# Antibody Fv replacements against TRIM40

The target is the E3 ubiquitin ligase TRIM40 from the nasuta subgroup.

Target sequence, possibly a single domain: MNADSDVCPICLCPKRRIVSIRCKHTFCKNCLKDYYAISDVKTCPMCRAPFEYYIRESFGSIRIVFLN

Starting Fv, with VH and VL each numbered sequentially: VH: EVQLVESGGGLVQPGGSLRLSCAASGFPFKYYHINWVRQAPGKGLEWVGFIRNISPRDTTEYSTSVKGRFTISRDNSKNTLYLQMNSLRAEDTAVYYCARGLLGNYADFWGQGTLVTVSS VL: DIQMTQSPSSLSASVGDRVTITCRASSSNNFLHWYQQKPGKAPKLLIYDTSNLQSGVPSRFSGSGSGTDYTLTISSLQPEDFATYYCQQFEGMQLTFGQGTKLEIK

The two are predicted to dock like this:
């Protein structure tokens, strides 16, 4: 799975409501939240970097949302 | 406890059809991709196909050896995966396993398999 | 068609030996997975993401590699390690398995 793919590496479908994490990989928002809750390892599906929040851009602003 | 239990295997003639089931329990089934993997007697593992988790609904991928003949489906309300096999050939003789994966890139739990024999 | 090549196809070794099994992927891949299958049983995940041990797997198992070349190592072979070992990658929306390596204990 390529780092900048249009496909979410969690659901294996086109990304929707895209968010990023600190390593800059992107995912569907709901897929990332569900993965974080279910996964024991809590690392990026693409590069295995640990994370605890995601980043969302909205209306020209950036929001950080903690998952823990 | 996580469980995957395959059923529906048996003897069938070439050109026939058979439907396998995989009953899942002990985990949130709808969030997992589920694979079918088969193993002919004395041979290695061969991926058959998978069905994605809940999004988008019920999309599948198949190996070229079975595409057009096999159909994977799931019923998340019953925690059950299905494999419909049509136009069966002798080369489809194998033990069929279901196997789950959270991200789709590997399978962390496997059922014990069900034997399908295609023979005249 | 994506093909993975395992080496050797089979080997015999003694209890206590260090055993290495290799897997060559047909294309570059950052993550490779290993399974153990004992006779008459379903496969069991040993190592995911190249080097991470699955829960309950003894520490004598380890994995390494990058690009197209990957290894599974058993540091001190035990009698219960008699099995066939498969590597696996995910690419192009499909799982691809190596042909297997049968390990026999002397």
């Amino acid at each position: 799975m390529n780092a900048d793919s249009d496909v979410c590496p969690i659901c294996l479908c086109p990304k929707r409501r895209i968010v990023s994490i600190r390593c800059k990989h992107t995912f569907c928002k709901n897929c990332l939240k569900d993965y974080y809750a279910i996964s024991d390892v809590k690392t990026c599906p693409m590069c295995r970097a640990p994370f605890e929040y995601y980043i969302r851009e909205s209306f020209g602003s950036i929001r950080i949302v903690f998952l823990n | 406890e996580v469980q995957l239990v395959e059923s529906g295997g048996g003897l069938v003639q070439p050109g026939g059809s058979l439907r396998l089931s995989c009953a899942a329990s002990g985990f949130p089934f709808k969030y997992y991709h589920i694979n079918w993997v088969r193993q002919a007697p004395g041979k290695g593992l061969e991926w058959v196909g998978f069905i994605r988790n809940i999004s988008p609904r019920d999309t599948t991928e198949y190996s070229t050896s079975v595409k057009g003949r096999f159909t994977i489906s799931r019923d998340n309300s019953k925690n059950t995966l299905y494999l419909q096999m049509n136009s069966l050939r002798a080369e489809d003789t194998a033990v069929y396993y279901c196997a789950r994966g959270l991200l789709g890139n590997y399978a962390d739990f496997w059922g014990q398999g069900t034997l399908v024999t295609v023979s005249s | 068609d994506i093909q993975m090549t395992q080496s050797p196809s089979s080997l015999s070794a003694s209890v206590g030996d260090r055993v290495t099994i290799t897997c060559r992927a047909s294309s570059s891949n950052n993550f490779l997975h290993w399974y153990q299958q004992k006779p008459g049983k379903a496969p069991k995940l040993l190592i995911y993401d190249t080097s991470n041990l699955q829960s309950g797997v003894p520490s004598r198992f380890s994995g390494s590699g990058s690009g197209t070349d990957y290894t599974l190592t058993i540091s001190s072979l035990q009698p219960e390690d008699f099995a066939t070992y498969y590597c696996q990658q995910f690419e192009g929306m499909q799982l691809t398995f190596g042909q297997g390596t049968k390990l026999e204990i002397k």

Every structure and binding effect here is computed rather than measured.

## VH Pro56→Gly

Q: Does VH Pro56→Gly strengthen or weaken the complex?

A: It strengthens the predicted complex and becomes the baseline. In CDR-H2, proline has no stable target contact, whereas glycine grazes target Cys11 and Cys13. Elsewhere, VL Phe31 loses its packing against target Arg48. Glycine's flexibility may help the loop settle.

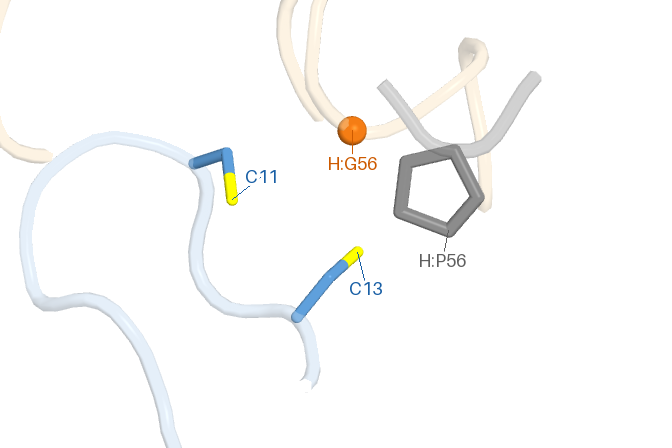
VH Pro56→Gly, old residue gray and new orange, with target Cys11 and Cys13 in blue. The close-ups each come from a single predicted structure, whose polar contacts are dashed; the description keeps to bonds found in a majority of the models.

## VH Gly56→Lys + Leu102→Ile + Tyr106→Phe

Q: How do these replacements affect recognition of the target?

A: Predicted recognition suffers greatly, so the baseline stays. VH position 56 loses its light contact with target Cys11 and Cys13. In CDR-H3, VH Ile102 keeps target Tyr35 and Ile38 but loses Ser39, and VH position 106 stops brushing target Arg48. No replacement can be blamed individually.

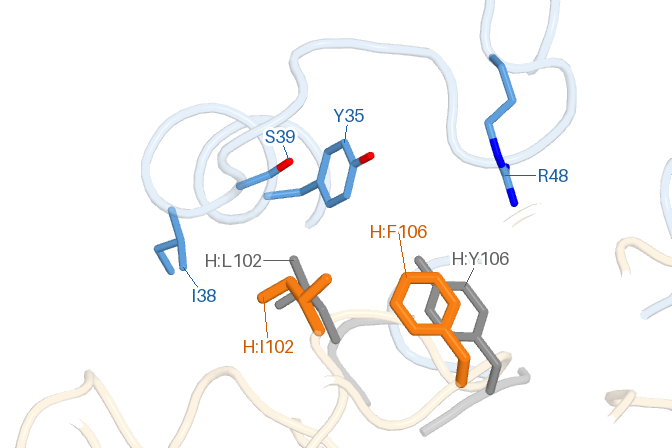
VH Leu102→Ile + Tyr106→Phe with target Tyr35, Ile38, Ser39 and Arg48.

## VL Asn29→His

Q: Is binding preserved, improved or reduced following VL Asn29→His?

A: Preserved, in the prediction, and the baseline keeps asparagine. This CDR-L1 position loses a faint contact with target Asn2, and VL Phe90 leaves target Met1. Both contacts seem dispensable.

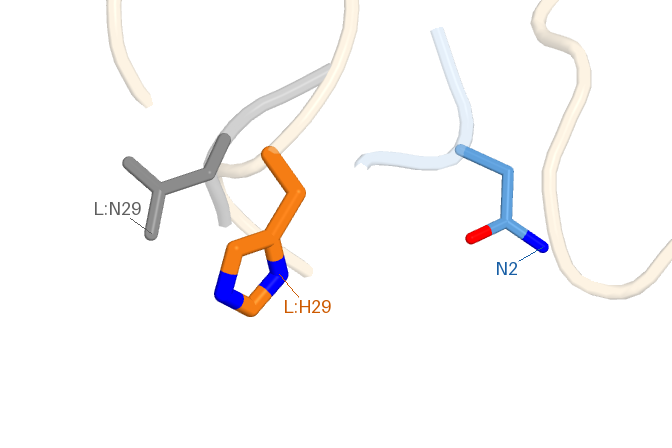
VL Asn29→His with target Asn2.

## VH Ser55→Asn

Q: Rate VH Ser55→Asn: helps, hurts or neutral?

A: It helps predicted binding and joins the baseline. The CDR-H2 serine only skims target Cys11, Cys31 and Asp34. Asparagine rests against Cys31 and hydrogen-bonds to Asp34, probably because its longer amide side chain reaches these helical residues better.

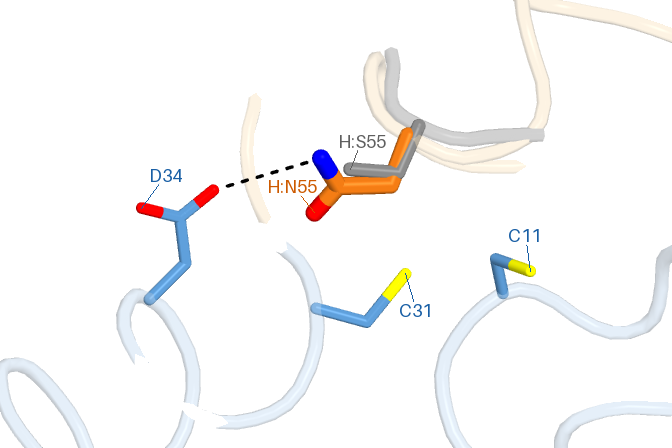
VH Ser55→Asn with target Cys11, Cys31 and Asp34.

## VH Arg52→Val

Q: What's the verdict on VH Arg52→Val?

A: Unfavourable, with far weaker predicted binding, so arginine stays. From CDR-H2, it lies against target Leu12 and hydrogen-bonds to its backbone. With valine, the complex cannot be modelled reliably, plausibly because this short, nonpolar side chain offers neither the reach nor the bond.

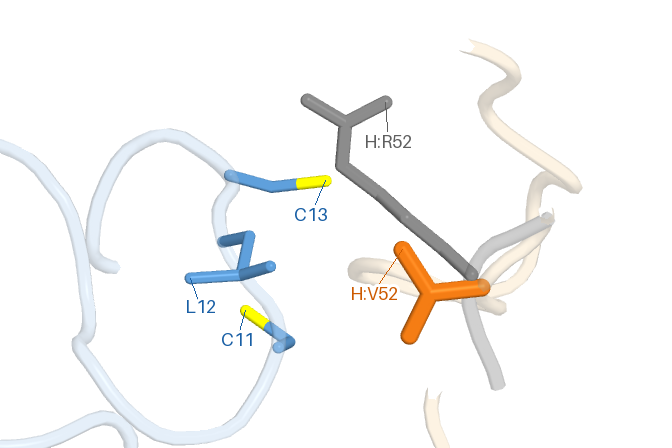
VH Arg52→Val laid onto the baseline's pose, with target Cys11, Leu12 and Cys13.

## VH Leu102→Ile

Q: Tell me whether VH Leu102→Ile alone affects binding.

A: It doesn't appear to in the prediction, and leucine stays. Isoleucine retains target Tyr35 and Ile38 but loses Ser39, while VL Met93 picks up target Val7. This suggests that the second round's loss involves its other replacements, although the baseline has since changed.

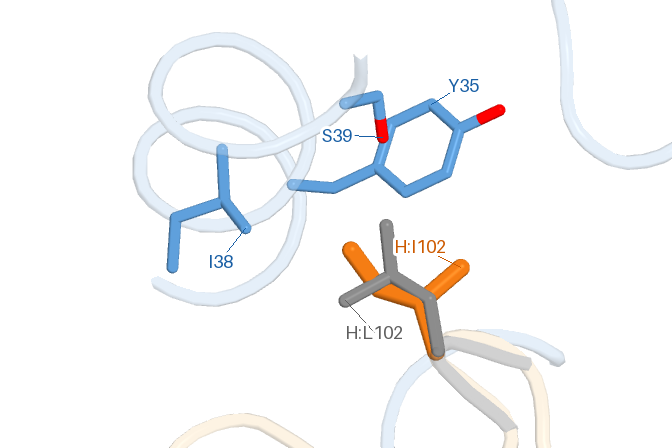
VH Leu102→Ile with target Tyr35, Ile38 and Ser39.

## VH His33→Val + VH Tyr106→Arg + VL Phe90→Leu

Q: Does this combination strengthen or weaken the complex?

A: It weakens the predicted complex and is dropped. In CDR-H1, valine keeps target Leu12 but loses histidine's packing against Cys11 and hydrogen bond to the Ile10 backbone. VH Arg106 loses the hydrogen bond tyrosine makes to target Arg48 in this baseline. In CDR-L3, VL Leu90 still meets target Leu12.

VH Arg52 and Asn53 gain contacts around target Cys11, but VH Leu102 leaves target Tyr35, Ile38 and Ser39. Any of these losses could contribute.

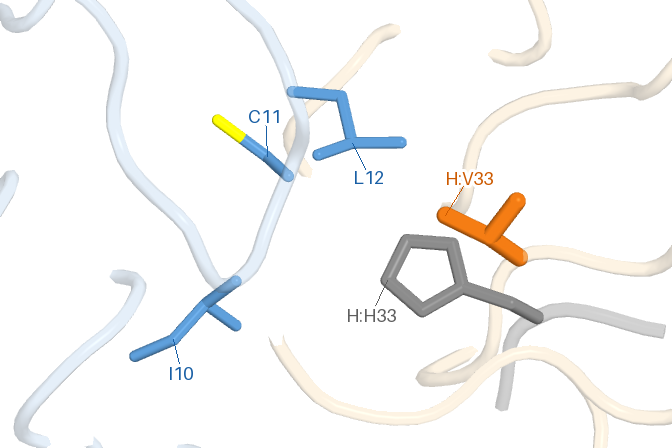
VH His33→Val with target Ile10, Cys11 and Leu12.

## VH Tyr106→His

Q: Can you help me understand how VH Tyr106→His affects recognition?

A: Predicted recognition suffers, so tyrosine stays. Its hydrogen bond to target Arg48 gives way to a glancing contact, perhaps because histidine is shorter. VH Leu102 also loses target Ser39, and new contacts with target Val7, Ile10 and Cys11 do not compensate.

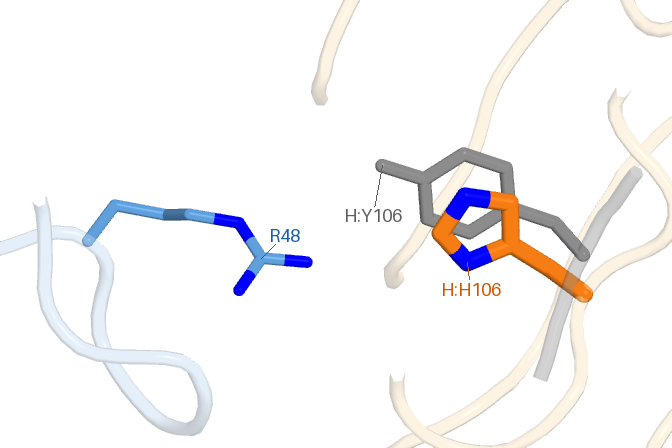
VH Tyr106→His with target Arg48.

## VH Thr59→Ile

Q: Is binding preserved, improved or reduced following VH Thr59→Ile?

A: Predicted binding is sharply reduced, and threonine stays. This CDR-H2 residue only grazes target Cys13, yet isoleucine leaves the binder without a dependable placement. The contacts do not explain so large a loss.

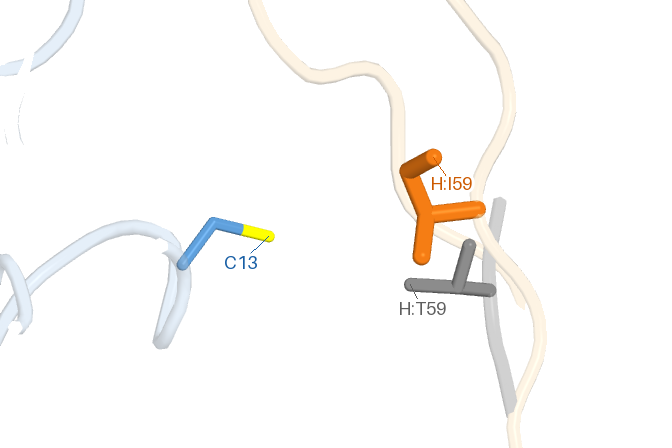
VH Thr59→Ile with target Cys13.

## VH Arg52→Trp

Q: Rate VH Arg52→Trp: helps, hurts or neutral?

A: It hurts predicted binding severely and is discarded. No trustworthy bound arrangement emerges. Since small valine and bulky tryptophan both fare badly, the position probably depends on arginine's flexible reach and its hydrogen bonding to the target Leu12 backbone.

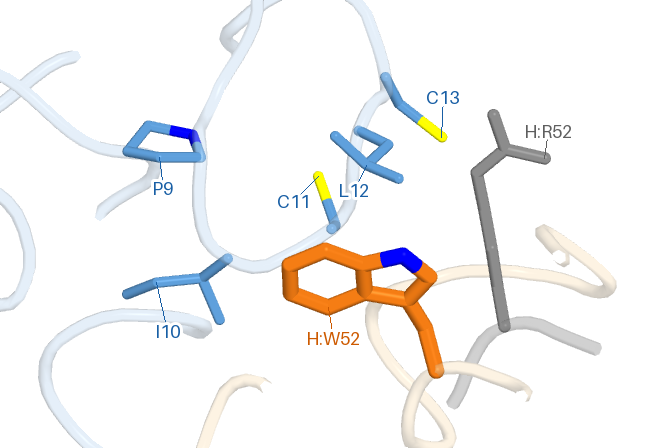
VH Arg52→Trp with target Pro9 through Cys13.

## VH Phe50→Ile + Asn53→Phe + Gly56→Pro

Q: What's the verdict on these CDR-H2 replacements?

A: Unfavourable: predicted binding is far weaker, and none is kept. In the baseline, VH Phe50 presses on target Leu12, VH Asn53 skims target Ile10 and Cys11, and VH Gly56 skims target Cys11 and Cys13. The variant's contacts are too uncertain to read. Restoring proline reverses an earlier gain, but its share here is unknown.

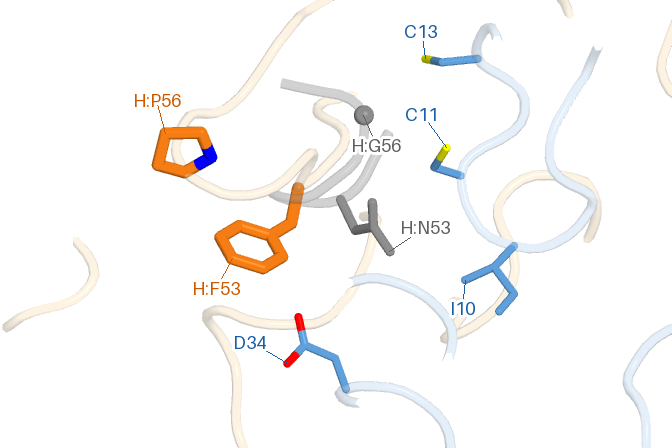
VH Asn53→Phe + Gly56→Pro with target Ile10, Cys11, Cys13 and Asp34.

## VH Tyr32→Phe

Q: Tell me whether VH Tyr32→Phe affects binding.

A: It isn't predicted to, so tyrosine stays. This CDR-H1 ring goes from brushing target Ile38 to packing against it, with no evident benefit. The hydroxyl seems unimportant.

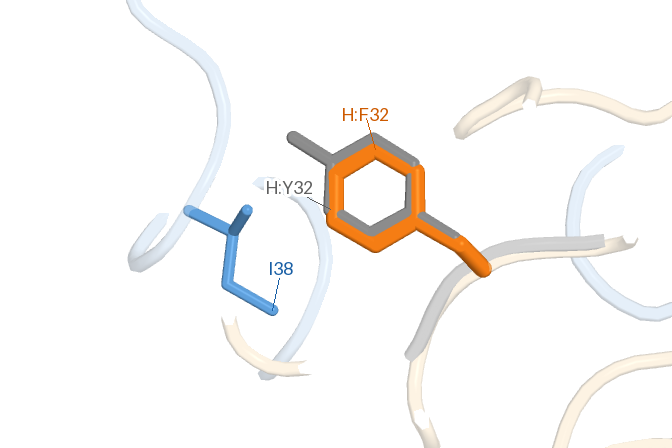
VH Tyr32→Phe with target Ile38.

## VH Pro28→Leu + Phe50→Leu + Asn55→Glu

Q: Do these replacements strengthen or weaken the complex?

A: They weaken the modelled complex and are dropped. VH Leu28 in CDR-H1 loosens proline's contact with target Ile38, and VH Leu50 loses target Leu12. VH Glu55 lies against target Asn30 and Cys31, but trades the hydrogen bond to Asp34 for a negative charge beside that acid. Repulsion and lost packing may both matter.

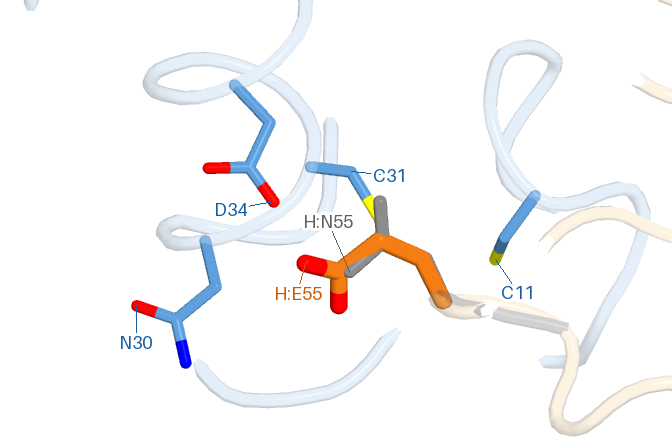
VH Asn55→Glu with target Cys11, Asn30, Cys31 and Asp34.

## VH Pro28→Ile + VH Gly104→Arg + VL Phe90→Leu

Q: What does this combination do to recognition?

A: Predicted recognition improves, and all three enter the baseline. Where the CDR-H3 glycine only grazes target Leu12, VH Arg104 forms a backbone-to-backbone hydrogen bond with target Pro9 and also bonds to the Pro45 backbone, despite nearing positively charged Arg48. VH Ile28 loosens contact with target Ile38, while VL Leu90 keeps target Leu12.

VH Arg52 adds a bond to the target Cys11 backbone and packing against Cys13. VH Asn105 gains target Leu12, and VH Leu102 loses target Ser39. The new backbone bonds plausibly drive the gain, but no replacement is tested alone.

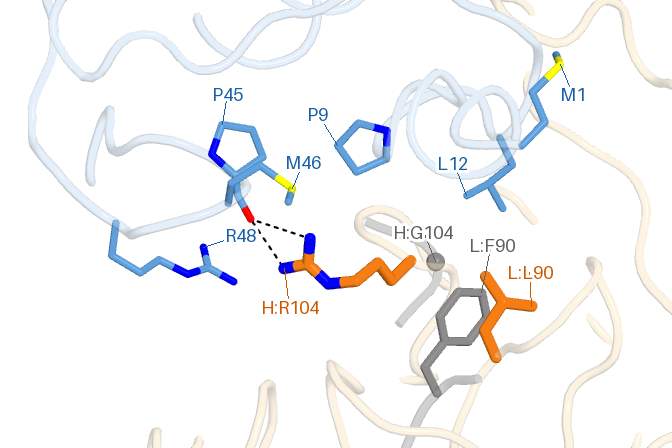
VH Gly104→Arg + VL Phe90→Leu with target Met1, Pro9, Leu12, Pro45, Met46 and Arg48.

## VH Arg57→Lys

Q: Is binding preserved, improved or reduced following VH Arg57→Lys?

A: Predicted binding is preserved, and arginine stays. Either CDR-H2 side chain puts a positive charge near target Arg16, so the local chemistry changes little.

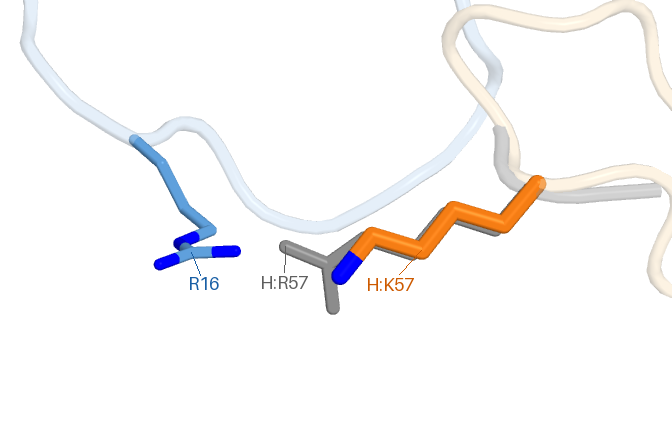
VH Arg57→Lys with target Arg16.

## VH Arg57→Gly

Q: Rate VH Arg57→Gly: helps, hurts or neutral?

A: Neutral, as computed, so the baseline stands. Glycine removes the charge near target Arg16 and makes no lasting contact, while VL Phe31 gains target Asn2. The apparent repulsion probably costs little.

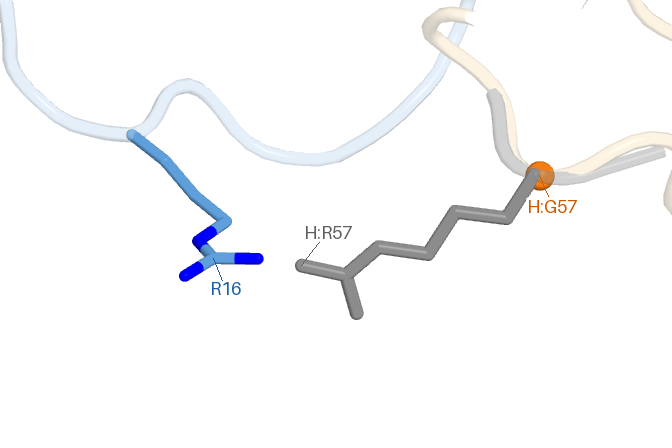
VH Arg57→Gly with target Arg16.

## VH Tyr31→Phe

Q: What's the verdict on VH Tyr31→Phe?

A: Neutral. Predicted binding is essentially unchanged, and tyrosine stays. Both CDR-H1 rings rest against target Asp34 and Ile38, suggesting that this contact does not need the hydroxyl.

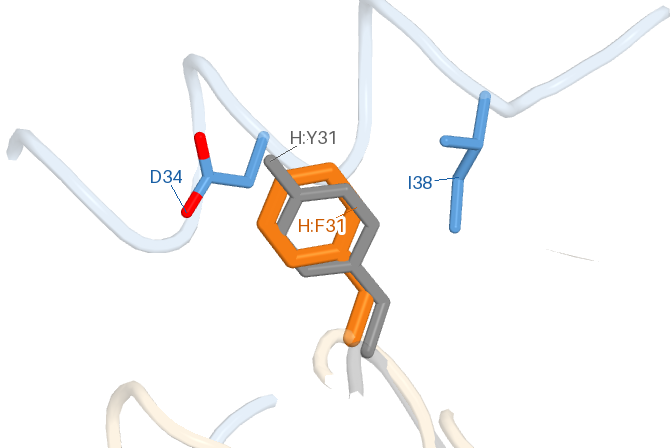
VH Tyr31→Phe with target Asp34 and Ile38.

## VH Tyr32→Val + Arg57→Val + Arg104→Leu

Q: Tell me whether this combination affects binding.

A: It seems to: predicted binding weakens greatly, and the baseline stands. There, VH Tyr32 packs against target Ile38, VH Arg57 sits near target Arg16, and VH Arg104 bonds to target Pro9 and Pro45. The variant cannot be placed reliably. Since VH position 57 tolerates lysine and glycine, the other replacements are likelier causes.

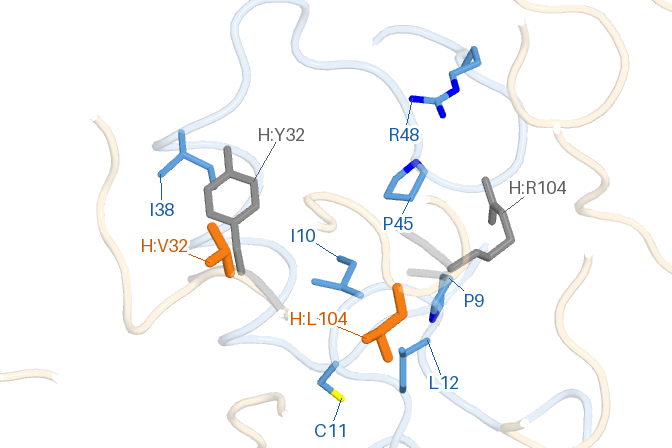
VH Arg104→Leu + Tyr32→Val laid onto the baseline's pose, with target Pro9 through Leu12, Ile38, Pro45 and Arg48.

## VH Pro28→Ile + VH Ser55→Asn + VH Pro56→Gly + VH Gly104→Arg + VL Phe90→Leu

The best design carries these replacements. Its predicted binding is far better than the starting Fv's, and its interface is modelled with confidence.

Final sequence: VH: EVQLVESGGGLVQPGGSLRLSCAASGFIFKYYHINWVRQAPGKGLEWVGFIRNINGRDTTEYSTSVKGRFTISRDNSKNTLYLQMNSLRAEDTAVYYCARGLLRNYADFWGQGTLVTVSS VL: DIQMTQSPSSLSASVGDRVTITCRASSSNNFLHWYQQKPGKAPKLLIYDTSNLQSGVPSRFSGSGSGTDYTLTISSLQPEDFATYYCQQLEGMQLTFGQGTKLEIK

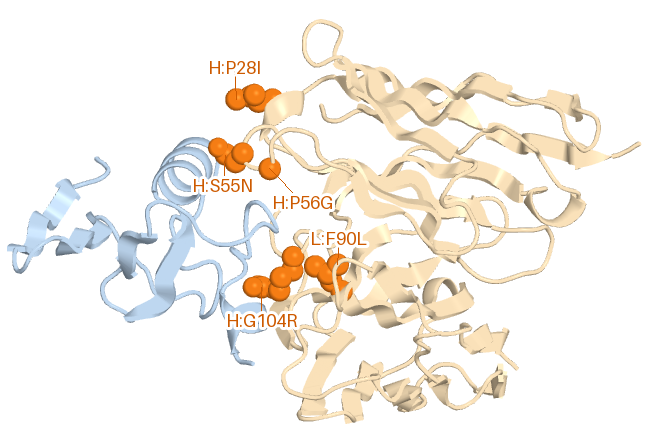
The whole final complex, target pale blue and binder pale orange, with side chains that differ from the start as orange spheres.

## What this target wants from a binder

The predictions favour surrounding target Leu12 with side chains, including hydrophobic VH Phe50, VL Leu90 and VL Met93, while VH His33, Arg52 and Arg104 hydrogen-bond to the backbone of the target's loops. Of these, only VH Arg52 is tested individually.

Along the target helix, they favour an amide at VH 55 for target Asp34, with flexible glycine next door at VH 56. Aromatic rings at VH 31 and 32 cover target Ile38, and aliphatic side chains at VH 102 and 103 cover target Tyr35. Acidic VL Asp49 forms a salt bridge with target Arg48.

They argue against valine or tryptophan at VH 52, proline at VH 56, isoleucine at VH 59 and histidine at VH 106. Less certainly, since the evidence comes from combined replacements, they discourage an acid at VH 55 and aliphatic residues at VH 33, 50 and 104.